Engineer: A tyrosine sits amid acidic side chains and lysines at a mostly helical site on our target, the copper homeostasis protein cutC homolog from Flavobacteriales.

The target's sequence is: MILKEVCVDNLNDAINAYKCGANRIEFCSNLDQDGLTPKIDELLTLSKTIDIPIRCMLRPHSNSFKYDEDDLKKIEDTINFCKKIKIDGVVFGSLDDENEIDFDILKYMSKISKPLKLIFHKAIDFTPVFSKSFKSLIDSKLVDGVLTTGGKEKAIDNLELLSKISSTIPKDFEFIACGNITYENYDYIHSIIKSKFYHGKKIIKF

The starting minibinder, 77 residues long, is: MNFYDTSPESEEELRARLLAALRARYGMTEDEEEAFDARFRIIMRMFRRTGDRAEYRRGLRSLYTDRGFEEFWEANR

Co-folded model of the target and the binder:
């Protein structure tokens, strides 16, 4: 019932996490830069190797969450590949010059990602007023879920807000709690937040 | 040429002309037209900010299928 998503940046770790009981994989490259778009040959291999849902990071660079035309082309090509190989979904986020959610770009991404699940990632935690951004994102109906710390660095520093969000979230919306959630602190965090979805590099042992 | 120029064609007139050409050449579903509208808005917004003609041209190229782009580009030069 409770879904533990493991983020990994290489094929071996993805397979190990799968064997050790991950419920879903978020596949990236370069986790030392908080996760970039993975190599497509590795994504393809993973999709043929494991039978749990895979979410693909759409983040061509780590310079900012502001994307130019060349960035959008790379993202679109990756989305088209993800659709072709029929993975579960993609993970994306874009901000404007004022660090507000870029709804023009998000609207386009929502259109071209169908029928993939679309998750807005931790970029939301960098917005000036998290609660306003979160409400706007849900009201837009442009995404299937959000991956967030609630606007802080670590989930454990934000338990009250994350618990409130979890208790009010629409049933068909994925509220994915993250921010240094590990196999060591999961039980405590979950006892308070009570989300259906959790995410971490070390949320399980593998 | 006209993609940058301050000729009498407005942004909306350009949008309508490009969409009409795509409909005529390739046909368009409602979902494809909505994606076009969203992408066109992004392209115009970026060009208003930067004035970067090369970036603007690459954005406009993304509105076309690979097969039709060269022919469409020449016809709408």
């Amino acid at each position: 019932m409770i879904l533990k998503e493991v983020c990994v940046d290489n094929l071996n770790d993805a397979i190990n996490a799968y064997k050790c009981g991950a419920n879903r994989i978020e596949f990236c490259s370069n986790l030392d830069q908080d996760g970039l778009t993975p190599k497509i040959d590795e994504l393809l291999t993973l999709s043929k190797t494991i039978d749990i849902p895979i979410r693909c990071m759409l983040r061509p660079h780590s310079n900012s969450f502001k994307y130019d035309e060349d960035d959008l082309k790379k993202i679109e090509d990756t989305i088209n590949f993800c659709k072709k190989i029929k993975i579960d979904g993609v993970v994306f986020g874009s901000l404007d010059d004022e660090n507000e959610i870029d709804f023009d770009i998000l609207k386009y991404m929502s259109k071209i990602s169908k029928p993939l699940k679309l998750i807005f990632h931790k970029a939301i935690d960098f917005t000036p007023v998290f609660s306003k951004s979160f409400k706007s994102l849900i009201d837009s109906k442009l995404v299937d879920g959000v991956l967030t710390t609630g606007g802080k660095e670590k989930a454990i520093d934000n338990l009250e807000l994350l618990s409130k969000i979890s208790s009010t979230i629409p049933k068909d919306f994925e509220f994915i709690a993250c921010g240094n959630i590990t196999y060591e602190n999961y039980d405590y965090i979950h006892s308070i937040i009570k989300s259906k979805f959790y995410h971490g590099k070390k949320i399980i042992k593998f | 040429m006209n993609f940058y120029d301050t000729s009498p064609e407005s942004e909306e007139e350009l949008r309508a002309r490009l969409l009409a050409a795509l409909r005529a050449r390739y046909g368009m579903t409602e979902d494809e037209e909505e994606a076009f509208d969203a992408r066109f808005r992004i392209i115009m917004r970026m060009f208003r900010r930067t004035g970067d003609r090369a970036e603007y041209r690459r954005g406009l190229r993304s509105l076309y299928t690979d097969r039709g782009f060269e022919e469409f580009w020449e016809a709408n030069r």

Analyst: That tyrosine is the target's Y108, and the binder faces the site with its second and third helices. All structures here are models, so every effect on binding is a prediction rather than a measurement. Each mutant is compared with the parent, the best design so far.

Engineer: Binder R39, in helix 2, forms a salt bridge with target E69 and lies against Y108. What does R39→A do?

Analyst: It ranks far worse, with no reliable placement on the target. Alanine has neither the charge nor the reach of arginine, which probably explains the loss. The parent keeps R39.

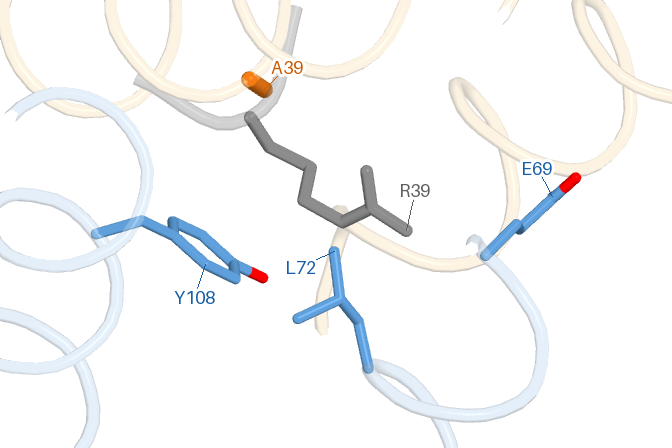
R39→A beside target E69, L72 and Y108, with the old side chain gray, the new one orange and target residues blue. Only one of the repeated predictions is pictured each time, with dashes for its possible hydrogen bonds; some don't hold up in repeat predictions, and the text doesn't count them.

Engineer: On the same helix, R41 rests on target D104 and pairs with its charge. How does R41→L fare?

Analyst: Predicted affinity is higher, and this becomes the parent. L41 makes no lasting target contact, but binder D66 gains a salt bridge to target K73, and binder R67 a hydrogen bond to target Y108. The benefit may therefore be indirect.

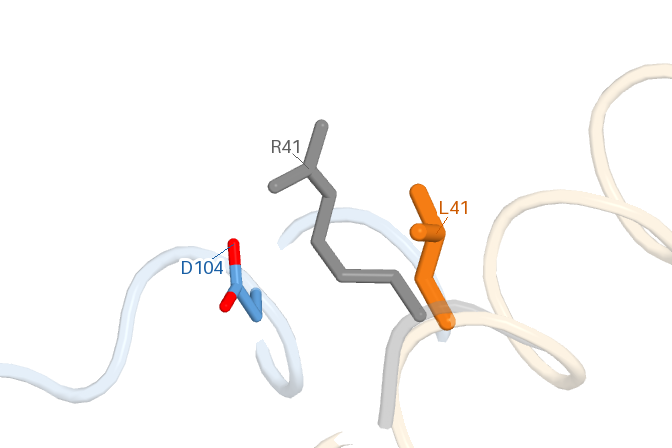
R41→L near target D104.

Engineer: Binder I42 sits against target D104, I105 and Y108. E55, in helix 3, touches target E69 and hydrogen-bonds to its backbone, close to the like charge of D68. What about I42→A/E55→R?

Analyst: The pair is predicted to impair binding severely and is dropped. No dependable binding mode emerges. Alanine could leave a hollow at the center of the interface, but this mutant cannot separate the two edits.

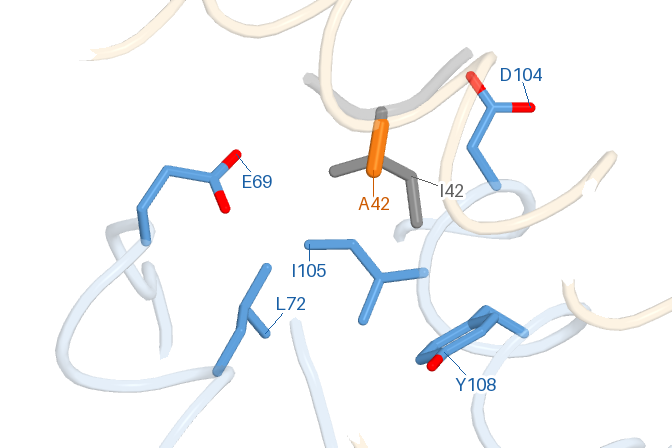
I42→A overlaid on the parent's pose, with target E69, L72, D104, I105 and Y108.

Engineer: R45, in helix 2, forms salt bridges with target D102 and D104. And with R45→N?

Analyst: It ranks worse, so R45 stays. N45 only grazes target D104. A short, neutral amide seems a poor substitute for a long cation facing these aspartates.

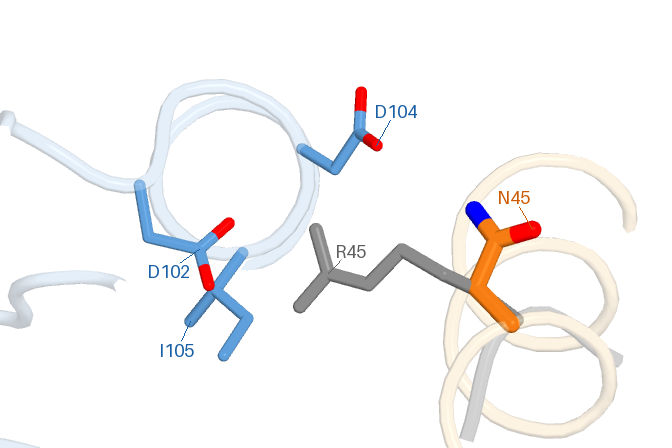
R45→N with target D102, D104 and I105.

Engineer: In this parent, R39 pairs with target E69 and lies along L72 and Y108. What happens with R39→N?

Analyst: It is a far poorer predicted binder and is set aside. As with alanine, its position on the target is uncertain. Polarity alone apparently cannot replace arginine's length and charge.

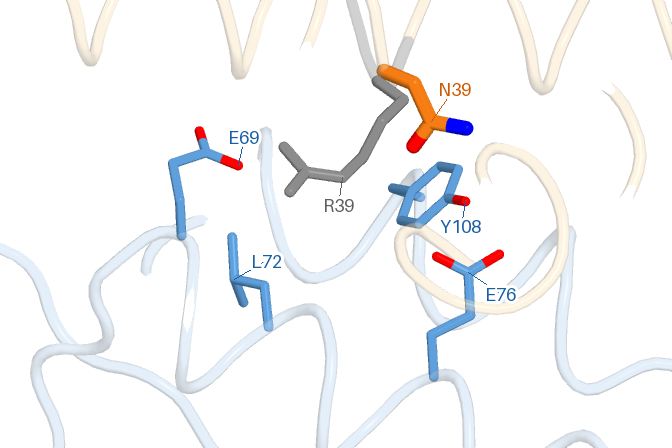
R39→N superimposed on the parent's pose, with target E69, L72, E76 and Y108.

Engineer: How about R45→K, at the arginine bridging target D102 and D104?

Analyst: Predicted affinity is lower, and the parent stands. K45 pairs with target D104 but not D102 in this mutant. Lysine's compact amine may engage the acids less effectively than arginine's broad guanidinium group.

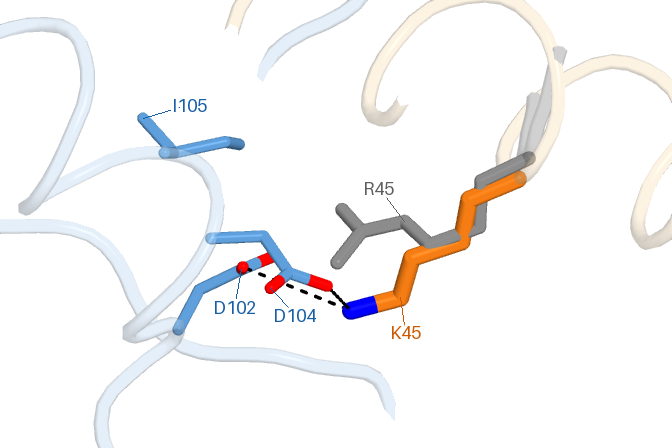
R45→K facing target D102, D104 and I105.

Engineer: E55→Q changes the binder glutamate that holds the backbone of target E69, next to D68. What is the result?

Analyst: It is predicted to stabilize the complex and joins L41 in the parent. Q55 keeps the contacts with target E69, and now also touches and hydrogen-bonds to D68. The likely reason is that glutamine preserves the shape while removing repulsion between neighboring acids.

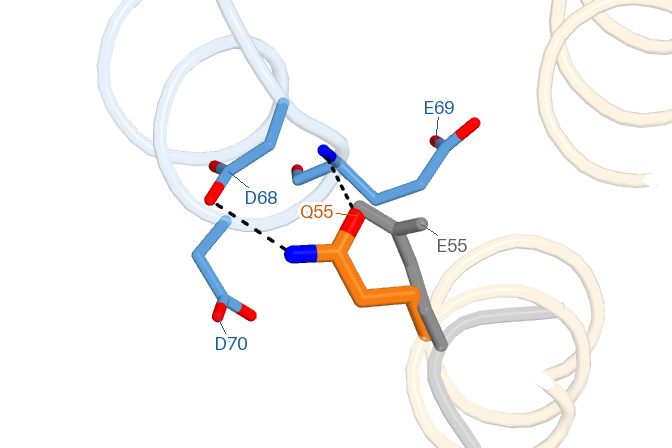
E55→Q beside target D68, E69 and D70.

Engineer: D66, in a binder loop, pairs with target K73 but sits near the acidic E76 and D77. What does D66→Y give?

Analyst: It ranks about the same, so D66 remains. Y66 finds no steady partner. Binder R39 gains a salt bridge to target E76, while the hydrogen bonds from binder Q55 to target D68 and from binder R67 to target Y108 disappear. Gains and losses may cancel.

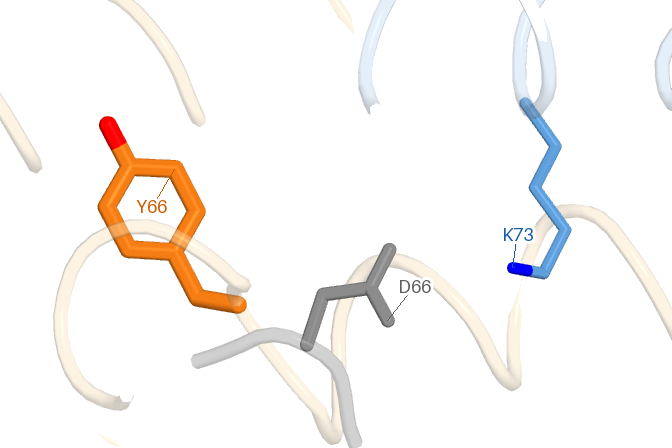
D66→Y near target K73.

Engineer: Take I42→Q/R45→D. The isoleucine contacts target D104, I105 and Y108, and the arginine pairs with D102 and D104.

Analyst: That mutant ranks far worse and is discarded. The models cannot place it with confidence. Plausibly, glutamine disrupts nonpolar packing while aspartate repels the target's acids, though their shares are unknown.

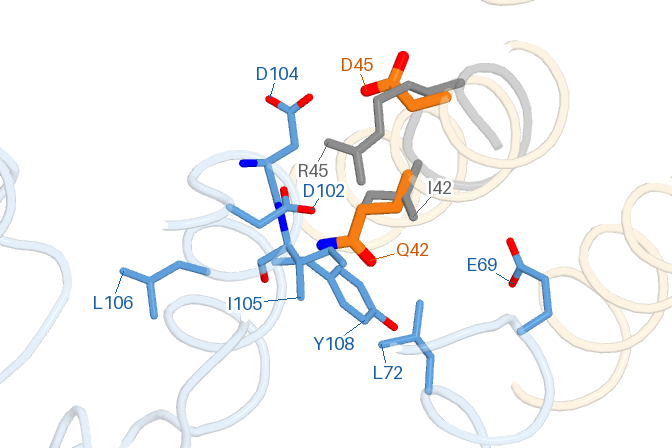
I42→Q/R45→D laid over the parent's pose, with target residues including D102, D104, I105 and Y108.

Engineer: In helix 3, R58 makes a salt bridge with target D70. How does R58→E compare?

Analyst: It is predicted to impair binding, and R58 is retained. E58 has no persistent target contact, as one would expect when an acid replaces the partner of another acid.

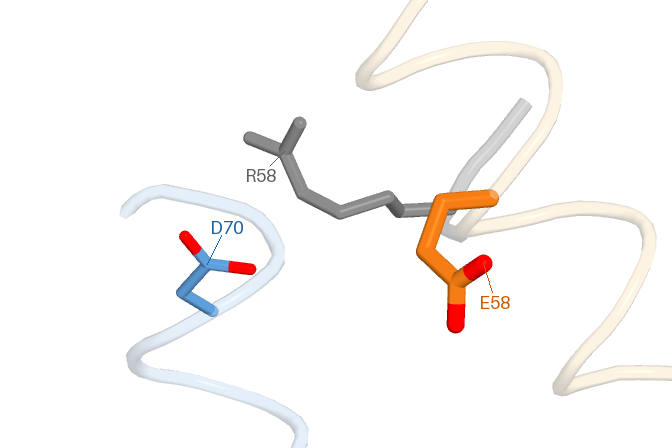
R58→E opposite target D70.

Engineer: A35, in helix 2, just brushes target Y108, K111 and I112, while binder R45 bridges target D102 and D104. What comes of A35→F/R45→K?

Analyst: Predicted affinity is much lower, and neither edit is kept. F35 lies against target K111 and I112, and K45 reaches both aspartates this time. Binder L41 and M46 gain packing, but binder E34 and R39 lose theirs on target K111 and L72, respectively, and binder Q55 loses its backbone hydrogen bond to target E69. Since R45→K already ranks worse alone, the bulky ring may be adding to that cost by shifting the fit.

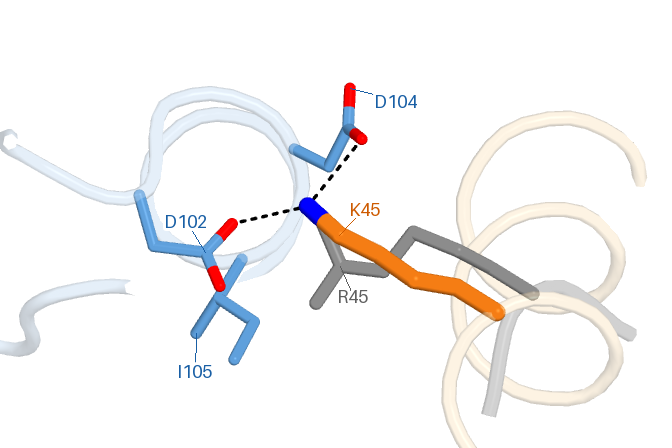
The R45→K edit of the pair, with target D102, D104 and I105.

Engineer: A38, in helix 2, touches target Y108. What about A38→V?

Analyst: It is predicted to destabilize the complex greatly, so the parent is unchanged. V38 still meets target Y108, and binder D31 and A35 gain contacts with target K111 and Y108, respectively. However, binder R39 leaves target E69, L72 and Y108 for E76. Valine branches close to the backbone, which may force this rearrangement.

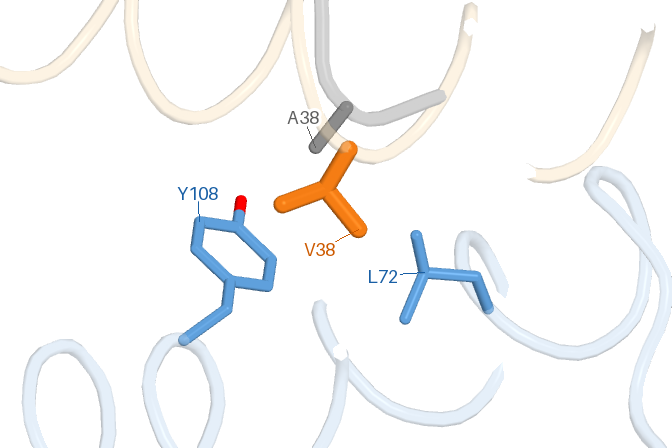
A38→V with target L72 and Y108, the parent binder overlaid on the new pose.

Engineer: And I42→F, where isoleucine nestles against target D104, I105 and Y108?

Analyst: It ranks far worse and is not carried forward. No convincing bound arrangement appears. Phenylalanine is also hydrophobic, so the likely problem is the size and shape of its ring.

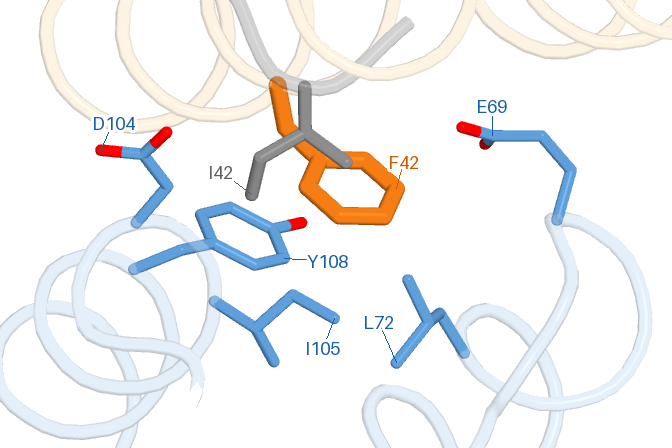
I42→F among target E69, L72, D104, I105 and Y108.

Engineer: A38→L/R49→K alters the alanine on target Y108 and the helix 2 arginine paired with target D97. How does it rank?

Analyst: It is a better predicted binder, and both edits enter the parent. L38 spreads across target K107, Y108 and K111, while K49 keeps the bridge to D97. Binder D31 and R39 gain salt bridges to target K111 and E76, respectively, and binder L41 meets target D104. The hydrogen bonds from binder Q55 to target D68 and binder R67 to target Y108 are lost. Leucine branches farther out than valine and may fit more easily, but neither edit is seen alone.

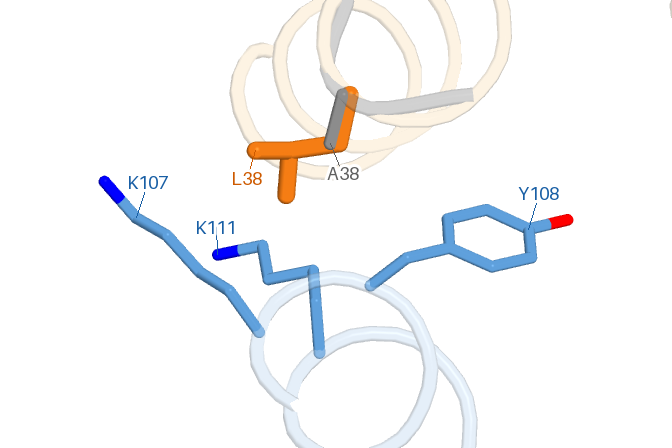
A38→L with target K107, Y108 and K111.

Engineer: S10, in helix 1, has no stable contact with the target. What does S10→A do?

Analyst: It is predicted to improve binding and is carried forward. A10 is also away from the target, and binder T65 stops touching target K73, so the contacts do not explain the gain. Alanine's preference for helices might help.

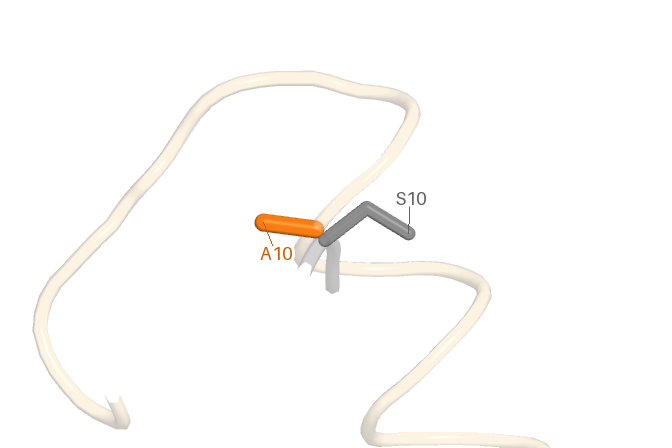
S10→A, with no target residue near enough to show.

Engineer: I43, in helix 2, only skims target E69. What about I43→N?

Analyst: It ranks worse, and I43 stays. Yet N43 touches and hydrogen-bonds to target E69, and binder Q55 regains its bond to target D68. These contacts do not account for the result; perhaps asparagine weakens the binder's own helix or packing.

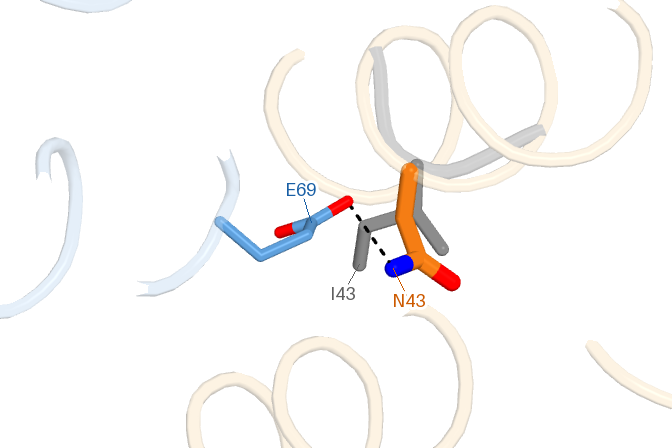
I43→N beside target E69.

Engineer: Binder R58 now lies against target D70 as well as pairing with it. How does R58→K fare?

Analyst: Predicted affinity is essentially unchanged, and the parent keeps R58. K58 preserves both interactions with target D70. Taken with the glutamate mutant, this suggests that positive charge is what matters here.

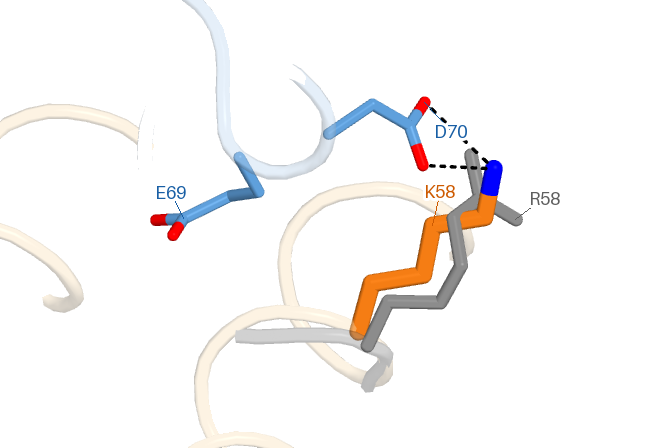
R58→K with target E69 and D70.

Engineer: E34, in helix 2, leans on target K111 and forms a salt bridge with it, while binder R45 holds target D102 and D104. What happens with E34→R/R45→Q?

Analyst: The mutant is a much poorer predicted binder and is rejected. It has no trustworthy docked position. R34 may repel target K111, and Q45 lacks a charge for the aspartates, but the effects cannot be separated.

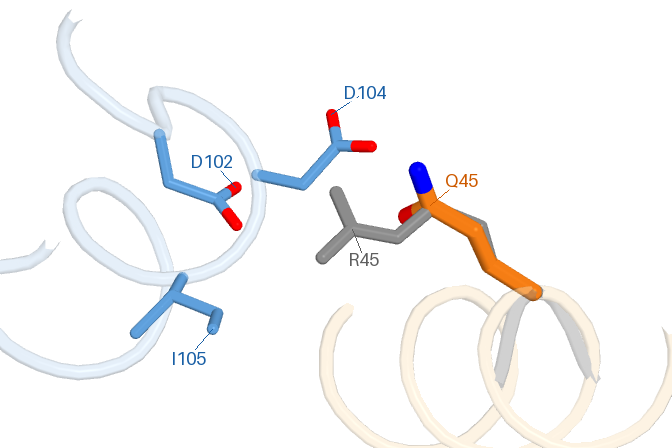
R45→Q overlaid on the parent's pose, with target D102, D104 and I105.

Engineer: Which design is best overall?

Analyst: The one carrying S10→A/A38→L/R41→L/R49→K/E55→Q. It ranks far better than the start, and its interface is predicted with confidence.

Its sequence is: MNFYDTSPEAEEELRARLLAALRARYGMTEDEEEAFDLRFLIIMRMFRKTGDRAQYRRGLRSLYTDRGFEEFWEANR

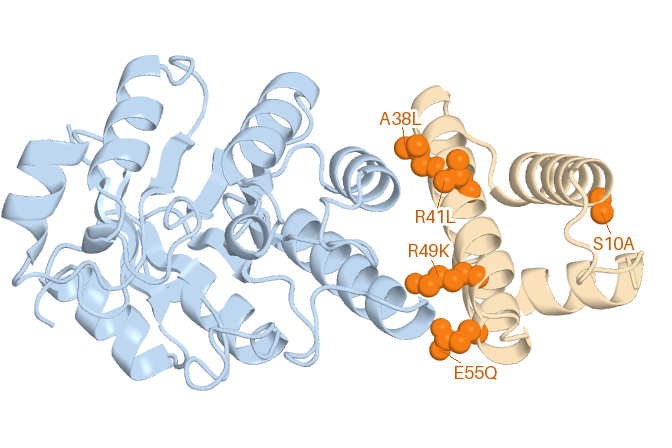
The final complex, with the target pale blue, the binder pale orange and side chains that differ from the start as orange spheres.

Engineer: What does this target want from a binder?

Analyst: The predictions favor a closely fitted nonpolar center around target Y108. Binder I42 covers target D104, I105 and Y108, with binder L38 against target K107, Y108 and K111. Binder L41 and M46 extend the packing toward target D104 and L72, respectively.

Around that center, they favor complementary charges. Arginine is preferred at binder position 39, where it reaches target E69 and E76 while lying on L72 and Y108, and at binder position 45, facing target D102 and D104. Either lysine or arginine can pair with target D97 from position 49 and with target D70 from position 58. The binder's acidic D31 and E34 suit target K111, and neutral glutamine at position 55 suits the target's D68 and E69.

The predictions argue against shortening the arginines at binder positions 39 and 45, placing acids at 55 or 58, and using valine at 38, phenylalanine at 42 or asparagine at 43. They favor matching shape and charge over simply adding bulk or hydrogen bonds.